Student: A tyrosine lies among the acidic side chains on this target's strands. What protein is it, and what binder faces it?

Tutor: The target is 3-hydroxybutyryl-CoA dehydratase from Rhodoblastus, and the binder is a nanobody. Every structure and outcome here is a computed prediction, not a laboratory measurement.

Student: These are the sequences, numbered sequentially rather than by an antibody scheme.

Target: MTAKWKTYYFEDLSLGMRETIAKTVTHDDIVSFAHLSGDHNPLHLDDDFAAQTQFGKRIAHGLFTASLISAVIGTHMPGPGAIYLQQSLTFKGPVHIGDEVIVSVEVAELIERGARCKLYCLATVAGKPVLEGDALVKVPARKTAAPKETAQA

Starting binder: QVQLQESGGGLVQPGGSLRLSCSASGSILSSYRVGWYRQALGKQRELVANIYRSGTASYIDSVKGRFTISRDNAKNMVYLQMNSLKPEDTAVYFCNAEPLTGRKPGDTPDYWGQGTQVTVSS

Modelled complex:
């Protein structure tokens, strides 16, 4: 196994390119995220508490769902070498245990200065948006060397 | 199902301006990525600009700085303000809406308007 990952370099990107992952949310995912993050809000962990809310059932942490954007960026597009600079998030709906979350990023802007890319980020469950936002990332570039030196005496 | 109707095309002199409008049925635009494409005579249809739900806009290089895409979700409208028009901007302009499913491009059908002609000539 000599190659384990794929990297999009800045020169490989064009407007409208999209990469996608799918994740089915499990109970163990939610417990692990609560432990890792320290967010033990009973809305995510306690059926009786969640039953009294507008949601009726436990929901995943919004930031668990958002973390899947990082998975797409870090492992799919641009992939390894990308540096995450900024992220905006708007939560559009709940994610329940058992839901399949489809998460995508799409190239919305290419910024040559600093080889940066703005990505439109979207998560859906059953075709409905549950999370959207924009990410700004620094992308590895194939050609970062200075031009060949021409000043010779 | 989405129905799109473009308006605002016409004949204009070089350096002039036009504002294209795209109206959509219902309040559906808030669930779609919306864009403008154009097709010149004898050429393939090309992207001009997209606007995402977040308000992020993208433009091809040839129109950057001259065209501005915007949306008004309350009115279910998308606009393309075209300034400093050039003869090479002459084309039929189409409004496009893609459902926000998160799937790869081409996996779900887009919706297209019938187009509006823009002619830039003296």
């Amino acid at each position: 196994m000599t190659a384990k990952w794929k990297t999009y370099y800045f020169e490989d990107l064009s407007l409208g390119m999209r990469e996608t992952i799918a994740k089915t949310v499990t109970h163990d995912d939610i417990v692990s995220f609560a432990h890792l993050s320290g967010d033990h809000n009973p809305l995510h962990l306690d059926d009786d508490f969640a039953a009294q809310t507008q949601f009726g059932k436990r929901i995943a942490h919004g930031l668990f769902t958002a973390s899947l954007i990082s998975a797409v960026i870090g492992t799919h597009m641009p992939g390894p070498g990308a540096i995450y600079l900024q992220q905006s998030l708007t939560f559009k709906g709940p994610v329940h245990i058992g839901d399949e979350v489809i998460v995508s990023v799409e190239v919305a802007e290419l910024i040559e200065r600093g080889a940066r890319c703005k990505l439109y980020c979207l998560a859906t469950v059953a075709g409905k948006p549950v999370l959207e936002g924009d990410a700004l990332v620094k992308v590895p570039a194939r050609k970062t060397a200075a031009p060949k030196e021409t000043a010779q005496a | 199902q989405v129905q799109l109707q473009e308006s605002g095309g016409g004949l204009v002199q070089p350096g002039g301006s036009l504002r294209l409008s795209c109206s959509a049925s219902g309040s559906i635009l808030s669930s779609y990525r919306v864009g403008w494409y154009r097709q010149a005579l004898g050429k393939q249809r090309e992207l001009v600009a997209n606007i995402y739900r977040s308000g992020t806009a993208s433009y091809i290089d040839s129109v950057k700085g001259r065209f501005t895409i915007s949306r008004d979700n309350a009115k279910n409208m998308v606009y393309l303000q075209m300034n400093s028009l050039k003869p090479e901007d002459t084309a039929v302009y189409f409004c496009n809406a893609e459902p926000l499913t998160g799937r790869k491009p081409g996996d779900t059908p887009d919706y297209w308007g019938q187009g509006t002609q823009v002619t830039v000539s003296s």

With the best design so far as the baseline, how would binder swaps Y52R and S54I change affinity?

Tutor: Predicted affinity is far lower, with no reliable pose. In the baseline's CDR2 loop, Y52 hydrogen-bonds to target E106 and rests against A108 and that tyrosine, Y120, while S54 hydrogen-bonds to D134. Losing the ring or either hydroxyl could matter.

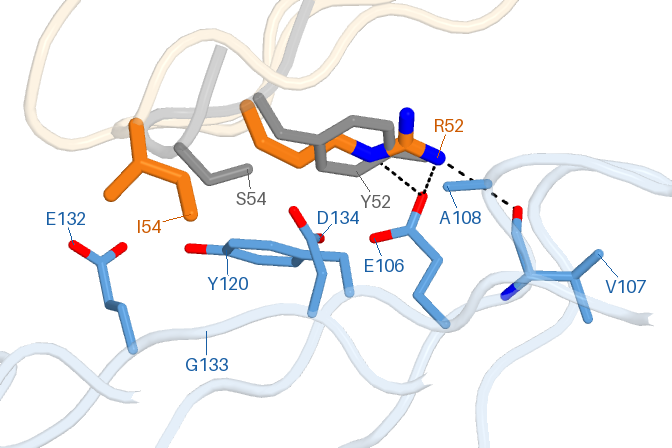
Y52R and S54I near target E106, Y120 and D134, with old side chains gray, new ones orange and target residues blue. Only one of the repeated predictions is pictured each time, with dashes for its possible hydrogen bonds; a bond that most other predictions lack is treated as absent in the text.

Student: Do R53K, S54A, E98F and P105T weaken or strengthen binding?

Tutor: They weaken predicted binding greatly, leaving the placement uncertain. Baseline R53 forms a salt bridge with target E132. In CDR3, E98 pairs with target R18, and P105 leans on it. Phenylalanine cannot replace that charge, but four swaps share the blame.

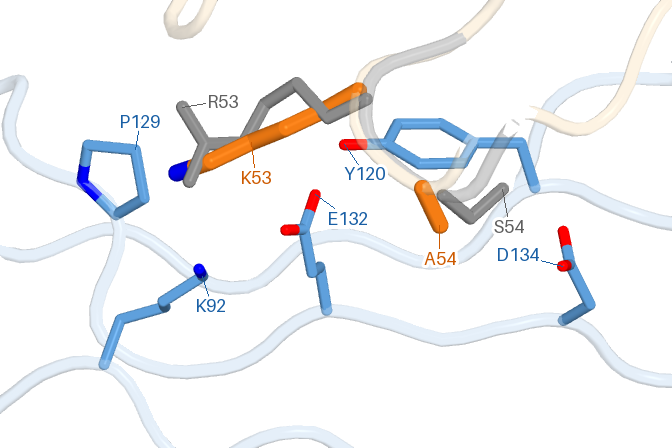
R53K and S54A, overlaid on the baseline pose, near target K92, E132 and D134.

Student: Rate Y52H, S58L, E98D and R103I: helpful, harmful or neutral?

Tutor: Very harmful in the prediction, which finds no dependable pose. These disturb Y52, E98, S58's packing against target L15 and A108, and R103, whose backbone bonds to target R18. Aspartate keeps the charge but may lack the reach.

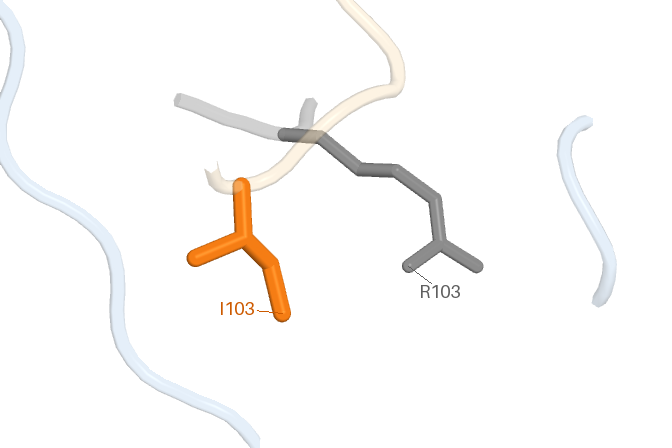
R103I, overlaid on the baseline pose, with no target residue close enough to draw.

Student: Where should R53M rank?

Tutor: Higher in predicted binding, so it becomes the baseline. Arginine pairs with target E132 but also sits near the positive K92. Methionine instead packs against target Y120 and L122, and binder S58 gains a bond to A108's backbone. Nonpolar contact and less repulsion apparently outweigh the salt bridge.

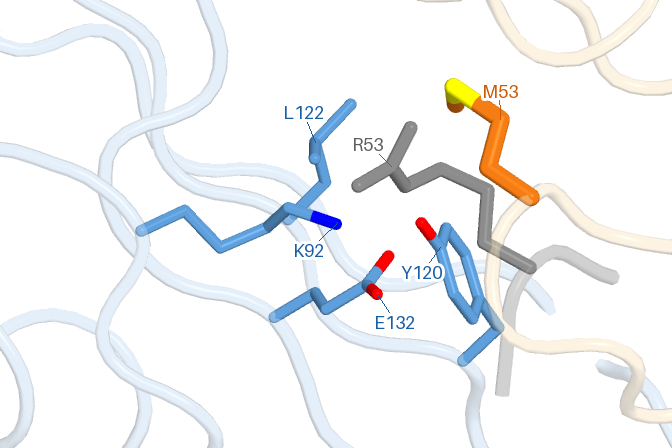
R53M near target K92, Y120, L122 and E132.

Student: Does P99L tighten or loosen the association?

Tutor: Neither, by prediction, so P99 stays. This CDR3 proline only grazes target L122, and leucine makes no lasting contact.

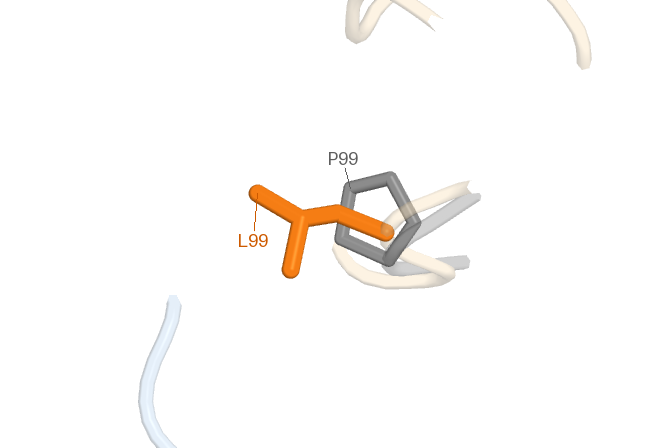
P99L, with no target residue close enough to draw.

Student: Are S58Y and Y59R predicted to strengthen or weaken binding?

Tutor: To weaken it. Y58 reaches target E109, K118 and D134 but gives up serine's bond to A108's backbone. R59 loses a faint touch on target L15, and binder R33 stops packing against E106. More contacts need not mean a better fit.

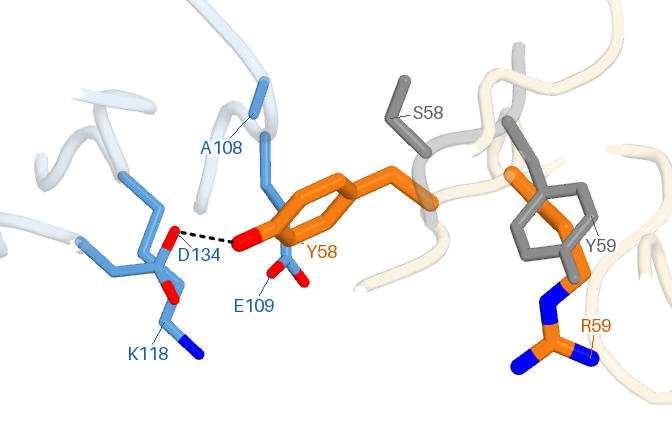
S58Y and Y59R near target A108, E109, K118 and D134.

Student: Imagine only Y52V and T101L differing from the baseline. How would affinity compare?

Tutor: It is expected to be much lower, and no convincing pose emerges. Valine has neither tyrosine's reach toward target Y120 nor its hydroxyl for E106. Replacing T101, which sits against target G127, may also contribute.

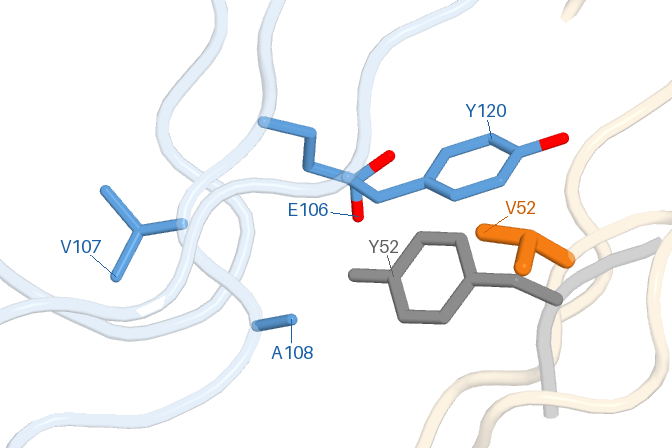
Y52V near target E106, A108 and Y120.

Student: What do E98Q and R103N do to binding?

Tutor: They weaken it in the model. Two salt bridges go: binder E98 with target R18, and binder R103 with target E100. Q98 finds no stable partner, and N103's backbone bond to target T20 apparently cannot compensate.

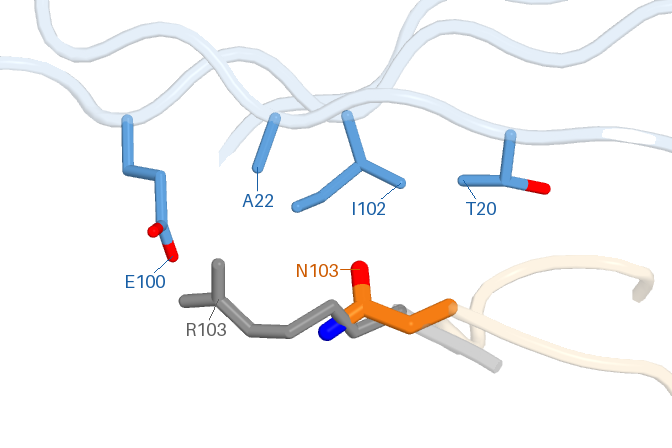
R103N near target T20, E100 and I102.

Student: Do S58L and R103K help or hurt?

Tutor: They hurt predicted binding badly, with no trustworthy pose. Lysine keeps the positive charge, whereas leucine adds bulk and removes the hydroxyl beside target A108. That makes S58L my suspect, though it is not isolated.

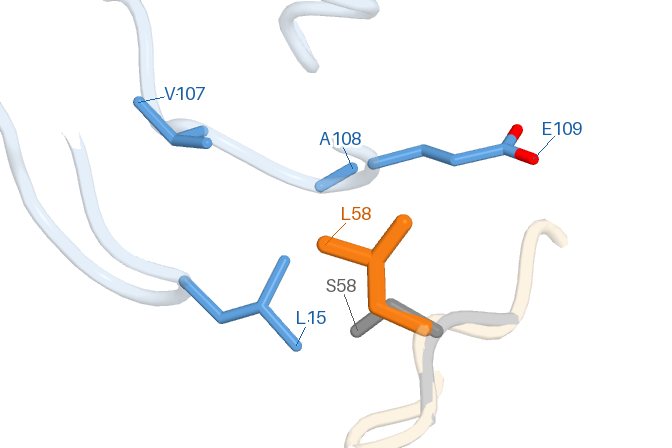
S58L, overlaid on the baseline pose, near target L15, A108 and E109.

Student: How does a design with Y52M, S54T, T56I and L100Y rank?

Tutor: Far below the baseline in predicted binding. Y100 adds hydrogen bonds to target R18, S104 and E106, and T54 adds one to E132. But M52 retains only the Y120 contact, and I56 loses threonine's bond to target D134. Those CDR2 anchors may be worth more than the gains.

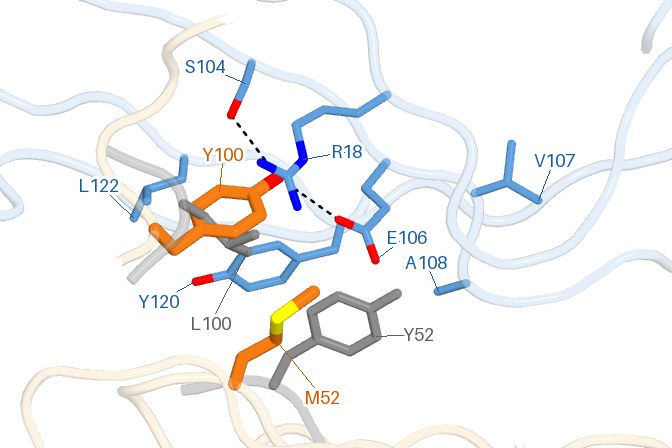
L100Y and Y52M near target R18, S104, E106 and Y120.

Student: Do R33K, M53G, S54G and K104S strengthen or weaken the association?

Tutor: They strengthen it in the prediction, and all four enter the baseline. In CDR1, K33 keeps the salt bridge to target E106. G53 gives up methionine's packing, G54's backbone bonds to target E132, and binder S104 just brushes the target. Binder T101 and G102 regain backbone bonds to target T124 and T20. Glycines may let the loops settle closer, but no single swap earns the credit.

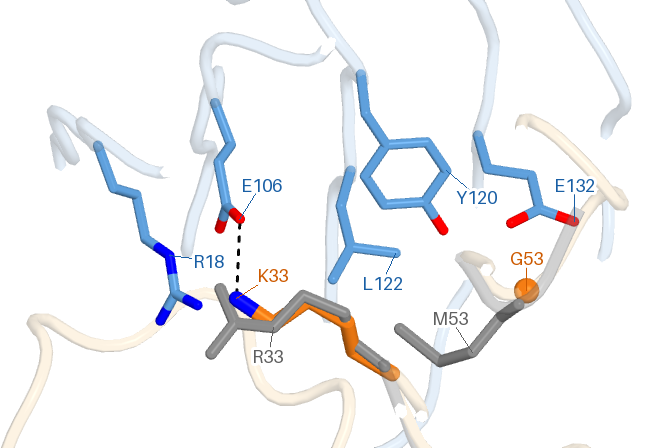
R33K and M53G near target R18, E106, Y120 and E132.

Student: What is the prediction for T56A, E98Y, L100V and T101S?

Tutor: Much weaker binding. A56 cannot hydrogen-bond to target D134, Y98 loses the R18 salt bridge, and V100 shifts from Y120 toward P129. CDR3's backbone bonds to target R18, T20 and T124 vanish, despite new contacts from binder Y32.

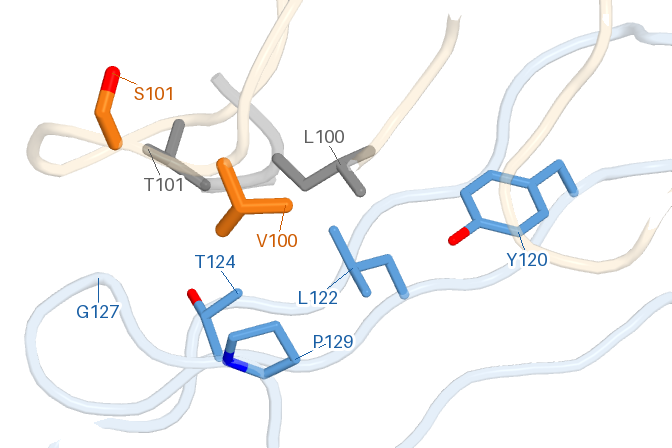
L100V and T101S near target Y120, L122, T124 and P129.

Student: Suppose G102P is the only difference. How would affinity compare?

Tutor: Predicted affinity is far lower. Glycine's backbone bonds to target T20, whereas proline merely rests against it, and the neighbouring bonds to T124 and R18 disappear too. Proline lacks an amide hydrogen and restricts the backbone, which probably spoils the whole stretch.

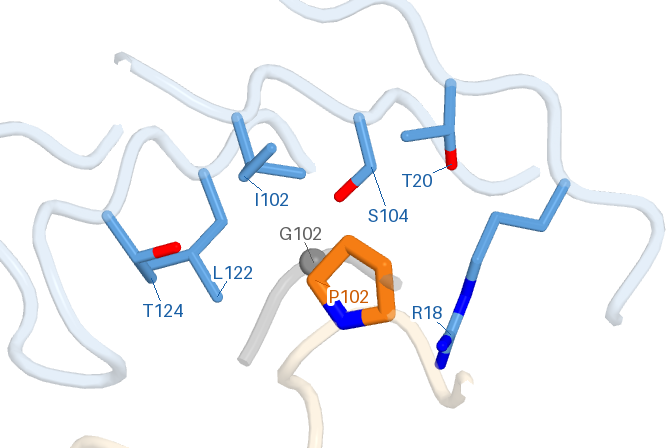
G102P near target R18, T20 and T124.

Student: Do L100V and R103S weaken or strengthen binding?

Tutor: They weaken modelled binding sharply. V100 still touches target Y120 and L122, yet all three CDR3 backbone bonds go, along with binder P105's packing on R18. Either swap might be displacing the loop.

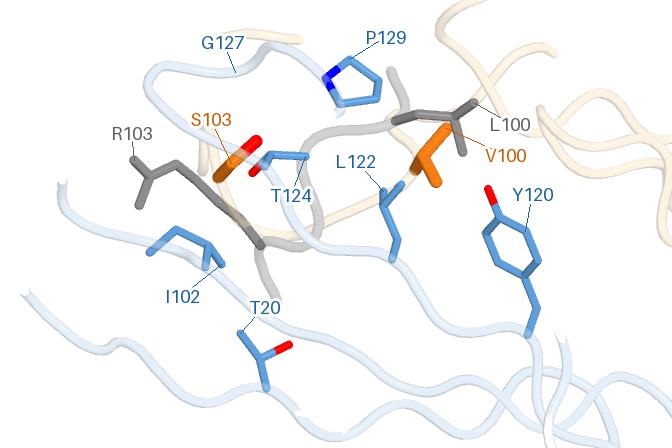
L100V and R103S near target T20, I102, Y120 and L122.

Student: How do you rate A57L with R103S?

Tutor: Neutral in the prediction, so the baseline stands. Position 57 skims target A108 either way, and S103 keeps the backbone bond to R18. Arginine seems dispensable here, which casts suspicion on valine in the previous design.

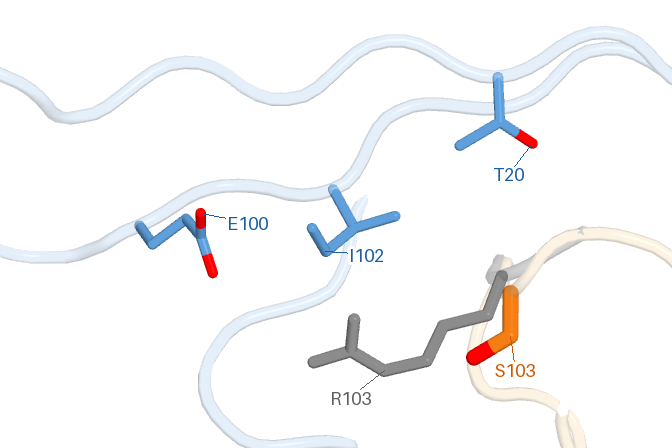
R103S near target T20, E100 and I102.

Student: Where do A57L and L100P rank?

Tutor: Above the baseline in predicted binding, and both are kept. L57 still only skims target A108. Binder P100 trades target Y120 and L122 for P129, and K33 gains packing on E106. Proline may hold CDR3 in a suitable shape. It is the likelier contributor, since A57L brought no gain alongside R103S.

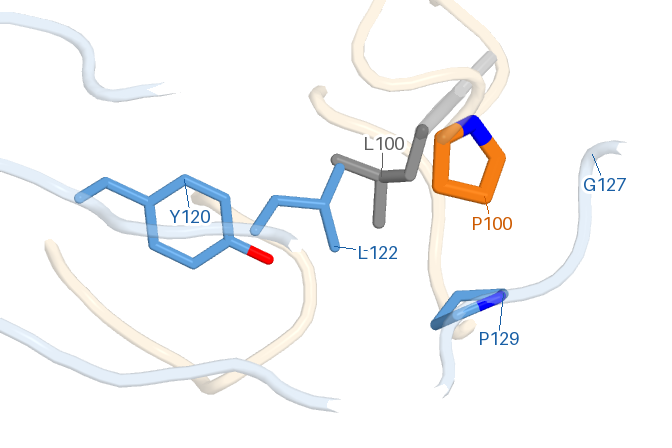
L100P near target Y120, L122 and P129.

Student: Does G53V tighten or loosen the association?

Tutor: The model loosens it. Valine makes only glancing contacts, binder G54's backbone bond moves from target E132 to Y120, and K33 loses its packing on E106. A branched side chain probably distorts this glycine-rich turn.

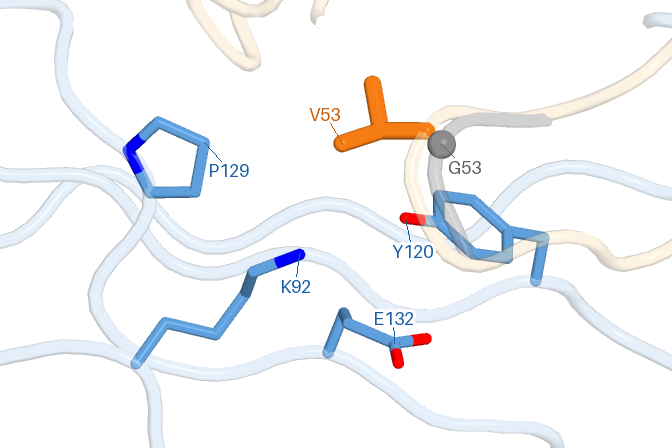
G53V near target K92, Y120, P129 and E132.

Student: Is Y59F predicted to strengthen or weaken binding?

Tutor: Neither; predicted binding stays about the same, and Y59 remains. Both rings only brush target L15, so the hydroxyl seems unimportant.

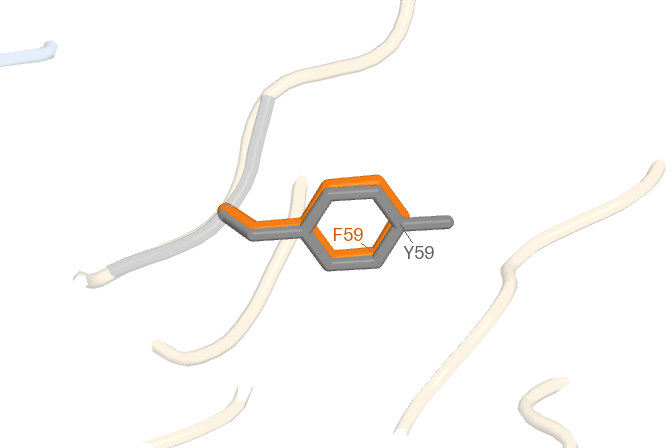
Y59F, with no target residue close enough to draw.

Student: Which design is best overall?

Tutor: The one carrying R33K, M53G following R53M, S54G, K104S, A57L and L100P. Its predicted binding is far better than the start's, with a confidently modelled interface.

Final binder: QVQLQESGGGLVQPGGSLRLSCSASGSILSSYKVGWYRQALGKQRELVANIYGGGTLSYIDSVKGRFTISRDNAKNMVYLQMNSLKPEDTAVYFCNAEPPTGRSPGDTPDYWGQGTQVTVSS

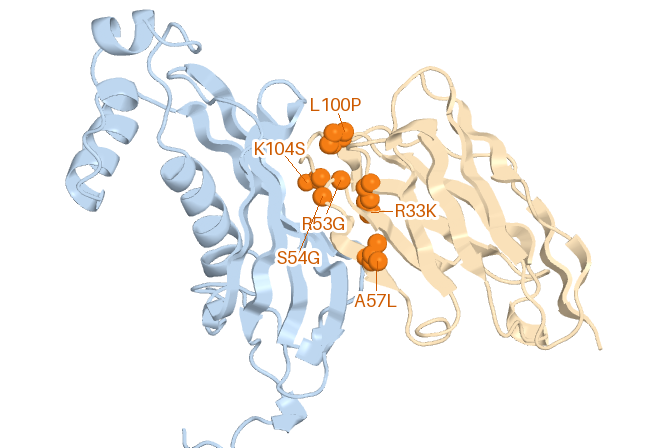
The whole final complex, target pale blue and binder pale orange, with side chains that differ from the start as orange spheres.

Student: So what does this target want from a binder?

Tutor: The predictions favor a tyrosine at binder position 52, bonding to target E106 and covering A108 and Y120. Around it they favor complementary charges, K33 for target E106 and E98 for target R18, and small hydroxyl side chains, T56 for target D134 and S58 for A108's backbone. Most of that evidence comes from combined swaps.

Backbone shape seems equally important. The favored binder has glycines at 53 and 54 beside target E132, prolines at 100 and 105 against target P129 and R18, and residues 101 to 103 bonding through their backbone to target T124, T20 and R18. Binder positions 57, 59 and 99 look more forgiving.

The predictions argue against proline at binder position 102, arginine or valine at 53, and probably bulk at 58 or valine at 100. Above all, avoid trading the existing hydrogen bonds for extra side-chain contact.